# A minibinder for a NIPSNAP domain-containing protein

The target is a NIPSNAP domain-containing protein.

Target sequence: MTITVFIRYRIDPHQRDVFEAYAKRWLSIIPRCGGDLIGYFMPHEGTNDVAYGLISFDSLAAYERYRAILRGDAEGRANFALAEEHKLILGEERTFLRNVVAAQ

Starting binder: SNRALDGMSPEQRASILRIYLKVIAEDLREEGDDSPDARKVASLAVNAKSADEVAAGVREIKNPDLRAKVAALIASV

This is the structural model for those sequences.
Amino acid sequence: MTITVFIRYRIDPHQRDVFEAYAKRWLSIIPRCGGDLIGYFMPHEGTNDVAYGLISFDSLAAYERYRAILRGDAEGRANFALAEEHKLILGEERTFLRNVVAAQ
Amino acid sequence: SNRALDGMSPEQRASILRIYLKVIAEDLREEGDDSPDARKVASLAVNAKSADEVAAGVREIKNPDLRAKVAALIASV
Repeated sequence: MTITVFIRYRIDPHQRDVFEAYAKRWLSIIPRCGGDLIGYFMPHEGTNDVAYGLISFDSLAAYERYRAILRGDAEGRANFALAEEHKLILGEERTFLRNVVAAQ
Repeated sequence: SNRALDGMSPEQRASILRIYLKVIAEDLREEGDDSPDARKVASLAVNAKSADEVAAGVREIKNPDLRAKVAALIASV
């Protein structure tokens, strides 16, 4: 059963460019660790402090394996350290959603 | 968006690079690597003030796998 992890980030609006660099790193790291990255989405117009990341997995078990791989990945650890040291993320919400698929 | 510039300042870019280099240096230390190359990475993680300084330091790395890893990092920031 395919799931999508919908991540809503409240970010520091004074560091949007640094958050974008953070998000760009995920474009290669997440797929290497087994995540099906749908995308990262920066604020553009209106609200200036909310970004999104969407990642799909074949199951919650696949998500758990991905998290373990990611915690061991050197580039992943560096990207987490960047976000922490720069205080890029002021809040984070993760919603685990079941994908709707077309009937056969 | 604010294009003018965009983007990150040289100081912000250097700070990002030092964070990544620190993780690489820690991994090298945990692997027992105390070579001159490993010491160069650790020194850059503490001392680099610009992406240009990191790039100059990368050219001094002899191990081609480590040099490629650090060079890819610079290109990604």

Every structure and binding effect described here is computed, not measured.

## The loop before helix 1

Trial 1 makes the swap M8N, and the predicted interaction with the target weakens. In the starting design, the binder's M8 rests against the target's D17, V18 and A21. With asparagine, the complex cannot be modelled reliably, perhaps because a short polar group covers this partly nonpolar patch poorly. The starting design remains the current lead.

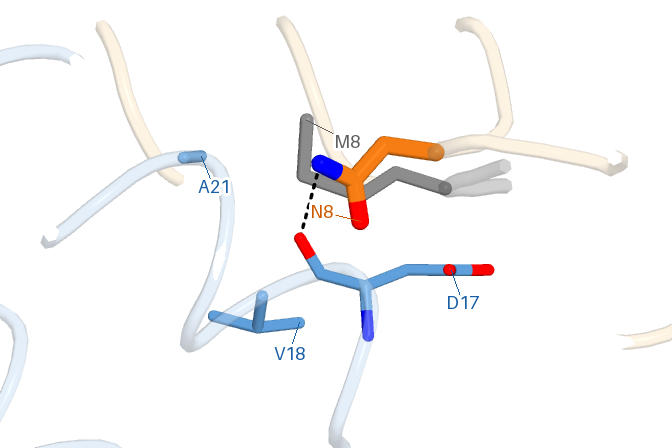
M8N beside the target's D17, V18 and A21, with the old side chain gray, the new one orange and target residues blue. In every panel, a dashed line is a polar contact in that particular model; the description keeps to bonds found in a majority of the models.

Trial 2 combines M8L, V58I and L73Q, and the binder is expected to bind far better. Its L8 keeps the target's D17 and V18, Q73 settles against target E75, and position 58 has no lasting target contact before or after. The binder's Q12 and S76 gain hydrogen bonds to target D17 and E75, while its G7 and Y20 lose theirs to D17 and N79. No single swap can take the credit, and all three carry forward.

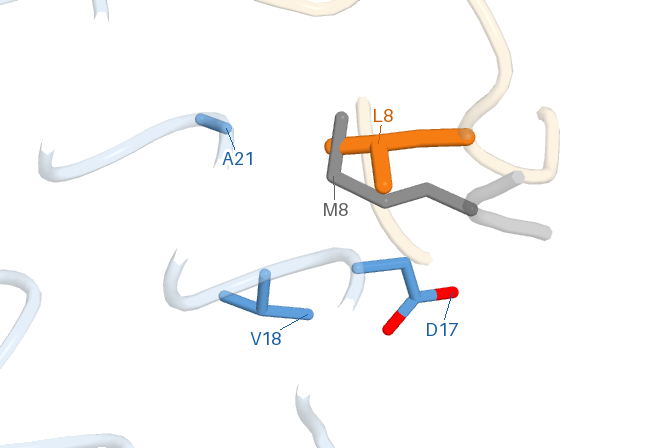
M8L beside the target's D17, V18 and A21.

## The central face of helix 1

In trial 3, with Y20W and D27E, predicted affinity falls far behind the current lead's. The binder's Y20 hydrogen-bonds to target R25 and touches A78 and L82, while its D27 forms a salt bridge with target R77. The variant has no dependable docking arrangement. Both swaps add bulk, and either could be responsible.

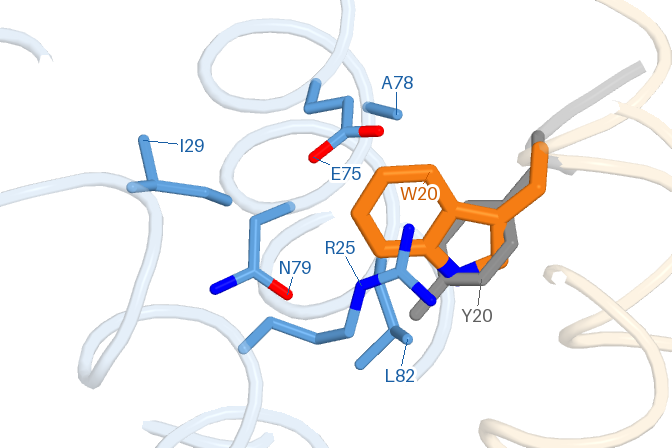
Y20W among target residues including R25, A78 and L82.

In trial 4, I19Y, modelled recognition of the target is much poorer. The binder's I19 nestles against target A81, L82 and E85, whereas tyrosine yields no trustworthy complex. Its long aromatic side chain may not fit the space isoleucine fills.

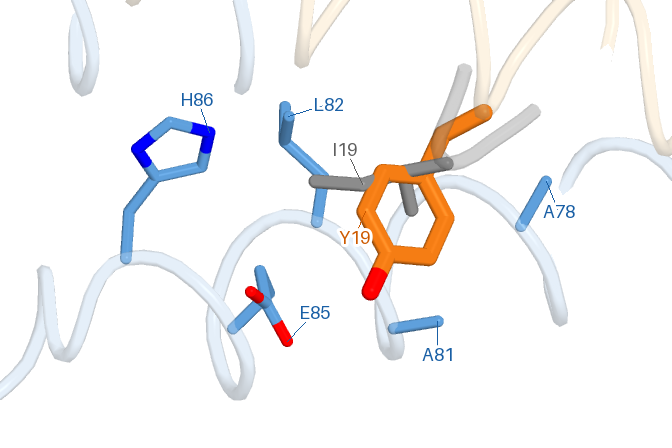
I19Y near the target's A81, L82 and E85.

Trial 5 pairs I16V with V77Y, which is predicted to compromise binding. Binder position 16 still touches target L82, position 77 still touches target R25, and the binder's L8 gains target A21. These contacts do not explain the decline.

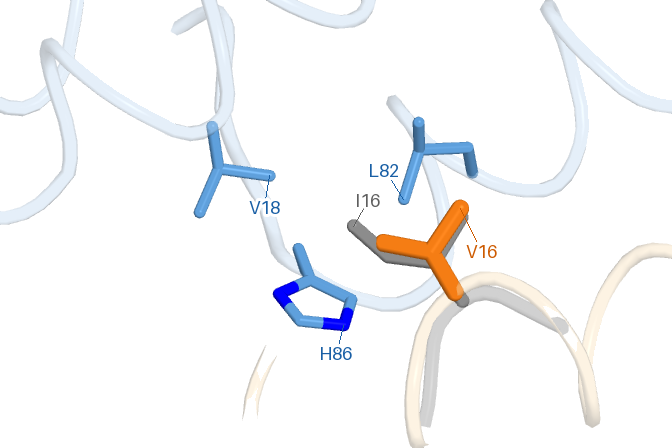
I16V with the target's V18, L82 and H86.

## Around the target's A74, E75 and R77

Trial 6 introduces Q73T, giving a much worse predicted binder. Q73, on the binder's helix 4, lies against target E75, and with threonine the binder's placement becomes uncertain. The shorter, branched side chain may lack the reach, and it also suits helices less well.

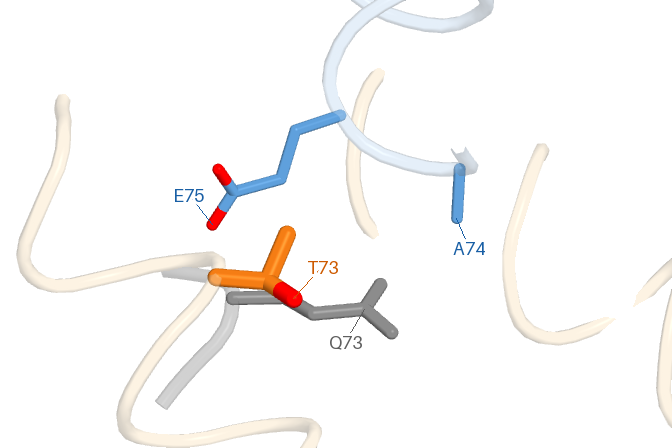
Q73T beside the target's A74 and E75.

Once trial 7 makes D27I, the modelled interaction strengthens. The binder gives up D27's salt bridge to target R77, but I27 presses against A74 and R77, and the binder's E30 takes over the charge pairing. Arginine has a hydrocarbon stem as well as a charged tip, and this arrangement plausibly serves both. This variant becomes the current lead.

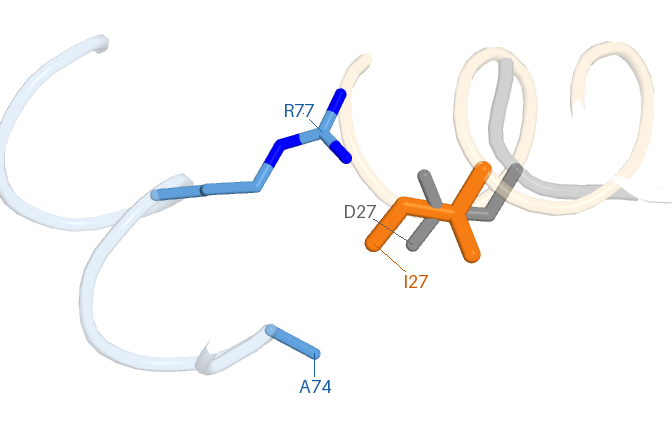
D27I beside the target's A74 and R77.

## The loop and the length of helix 1

With L8V in trial 8, the binder is expected to bind worse. Leucine reaches the target's D17 and V18, but valine reaches only V18, and the binder's Q12 loses its hydrogen bond to D17. Together with M8N, this suggests that position 8 needs length as well as nonpolar character.

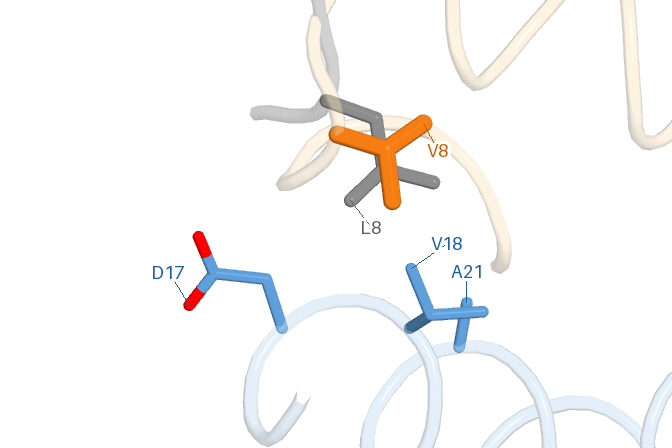
L8V beside the target's D17, V18 and A21.

Trial 9 brings V23E and V77S, and predicted affinity comes out behind the current lead's. The binder's E23 keeps valine's contacts with target R77 and A78 and adds a salt bridge to R77, while its S77 still touches target R25. The cost may lie in partly burying a charge or in losing nonpolar surface at binder position 77. Either way, an extra salt bridge does not guarantee a gain.

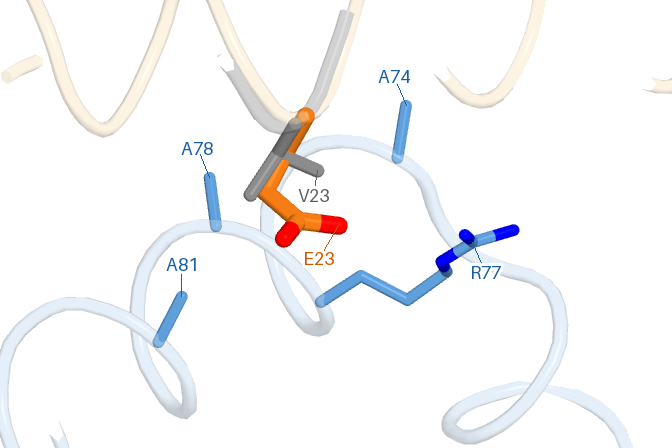
V23E with the target's A74, R77, A78 and A81.

In trial 10, with I16W, I19T and Y20Q, computed recognition is far poorer. The original binder residues cover the target's R25, A78, A81, L82 and E85, and the variant finds no convincing position on the target. Changing size and polarity together leaves the cause unresolved.

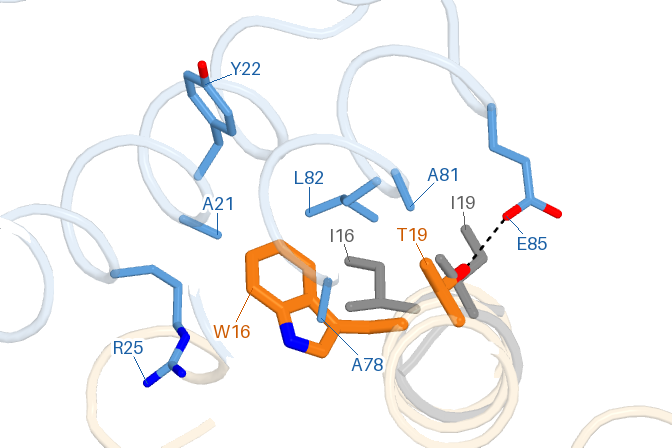
I19T and I16W near target residues including A81, L82 and E85.

## Opposite the target's R25

Trial 11 tests Y20Q alone, and it is predicted to harm binding greatly. The binder's tyrosine leans on target R25 and A78. Glutamine keeps A78 and hydrogen-bonds to R25, while the binder's Q12 loses its bond to target D17. A neutral hydrogen bond seems a poor exchange for the ring's packing.

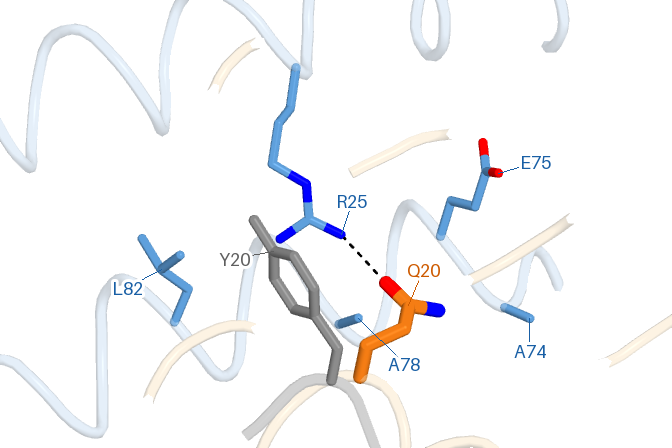
Y20Q near target residues including R25 and A78.

Trial 12 combines Q12L and Y20D, giving a better predicted binder. The binder's L12 trades a hydrogen bond with target D17 for nonpolar contact with V18, and its D20 replaces the ring's packing with a salt bridge to target R25. A negative charge may offer what glutamine cannot, although Q12L could account for the gain. Both swaps join the current lead.

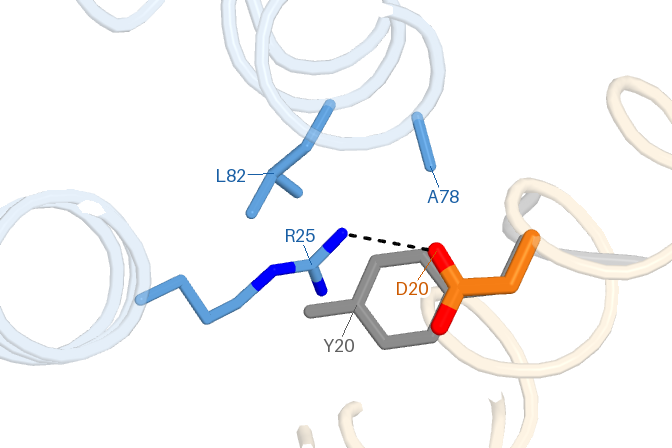
Y20D with the target's R25, A78 and L82.

## Helices 1 and 4 against the target's A74–E85 stretch

Once trial 13 makes A14K and Q73L, the predicted interaction weakens. Binder position 14 holds no stable target contact with either residue. The binder's L73 touches target E75 and A78 but cannot make glutamine's hydrogen bond to the backbone of A74. That loss is a plausible cause, though A14K is not tested separately.

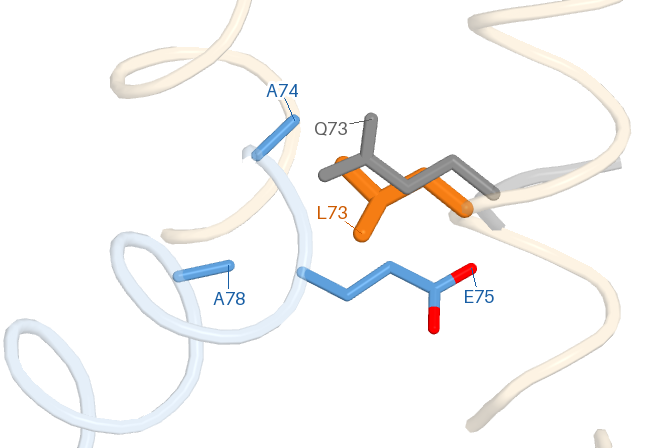
Q73L with the target's A74, E75 and A78.

With I19T, D20F and I27D in trial 14, the binder is expected to bind far worse. The current lead uses these positions to cover target A81, L82 and E85, pair with R25, and lie against A74 and R77. All are altered at once, and no reliable complex emerges.

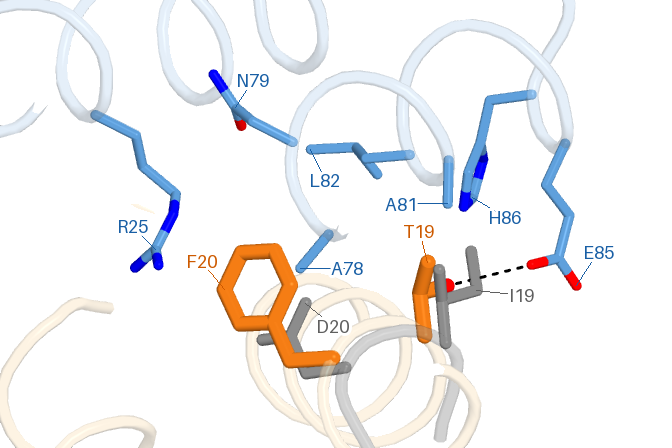
I19T and D20F near target residues including R25, A81, L82 and E85.

For I27Q in trial 15, modelled affinity trails the current lead's by a wide margin. Glutamine only grazes target A74 and R77, where isoleucine fits closely. The binder's Q73 also loses its hydrogen bond to target A74, although its A4 gains contact with target K24. Compact nonpolar bulk appears to matter at position 27.

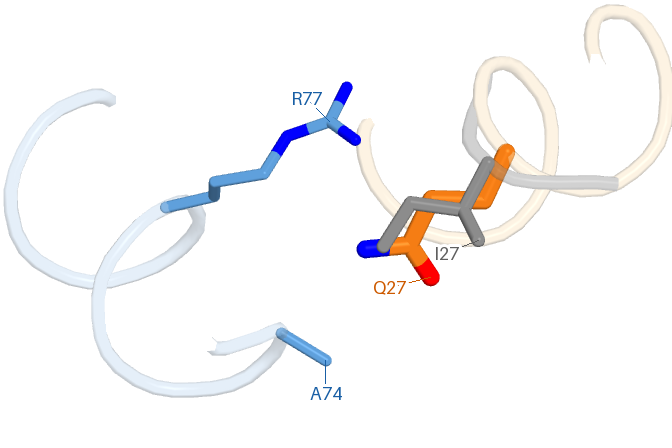
I27Q beside the target's A74 and R77.

In trial 16, with V23S and I27Y, predicted recognition is much poorer. The binder's S23 keeps target A78 but loses R77, and its Y27 loses A74 and only brushes R77. The thinner packing around that arginine probably contributes, but the swaps cannot be separated.

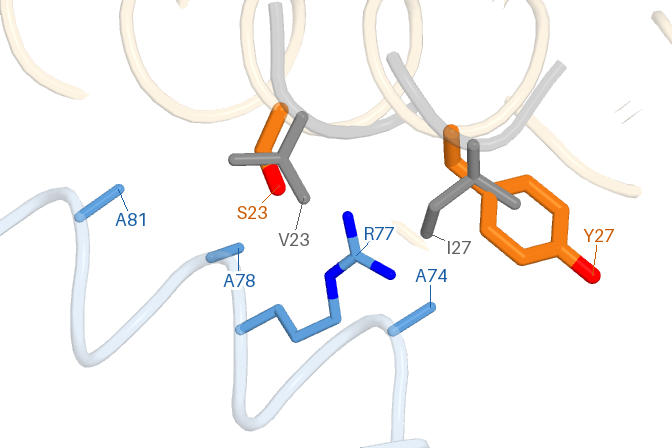
V23S and I27Y with the target's A74, R77, A78 and A81.

## The whole interface

The best design is the one from trial 12, carrying M8L, Q12L, Y20D, D27I, V58I and L73Q. It has a confidently modelled interface and is predicted to bind far better than the starting design.

Final binder: SNRALDGLSPELRASILRIDLKVIAEILREEGDDSPDARKVASLAVNAKSADEVAAGIREIKNPDLRAKVAAQIASV

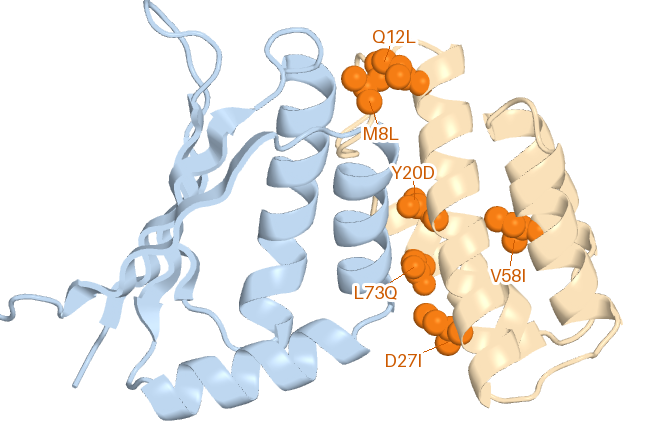
The final complex, with the target pale blue, the binder pale orange and side chains that differ from the start shown as orange spheres.

The predictions favor a binder with aliphatic side chains along helix 1: L12 against target V18, I16 against L82, I19 against A81, L82 and E85, V23 against R77 and A78, and I27 against A74 and R77. In the preceding loop, they favor a long nonpolar residue such as L8 beside target D17.

Polar partners accompany this stripe. The binder's D20, E30 and K22 pair with the target's R25, R77 and E85, respectively, and its S15 hydrogen-bonds to target H86. On helix 4, Q73 bonds to the target's A74 backbone and S76 to E75. Of these polar positions, only 20 and 73 are varied, and their favored residues arrive alongside other swaps.

Single swaps give the clearest predicted warnings: avoid asparagine or valine at binder position 8, tyrosine at 19, glutamine at 20 or 27, and threonine at 73. Opposite the target's R77, the predictions favor close nonpolar packing from positions 23 and 27, with the negative charge supplied from position 30.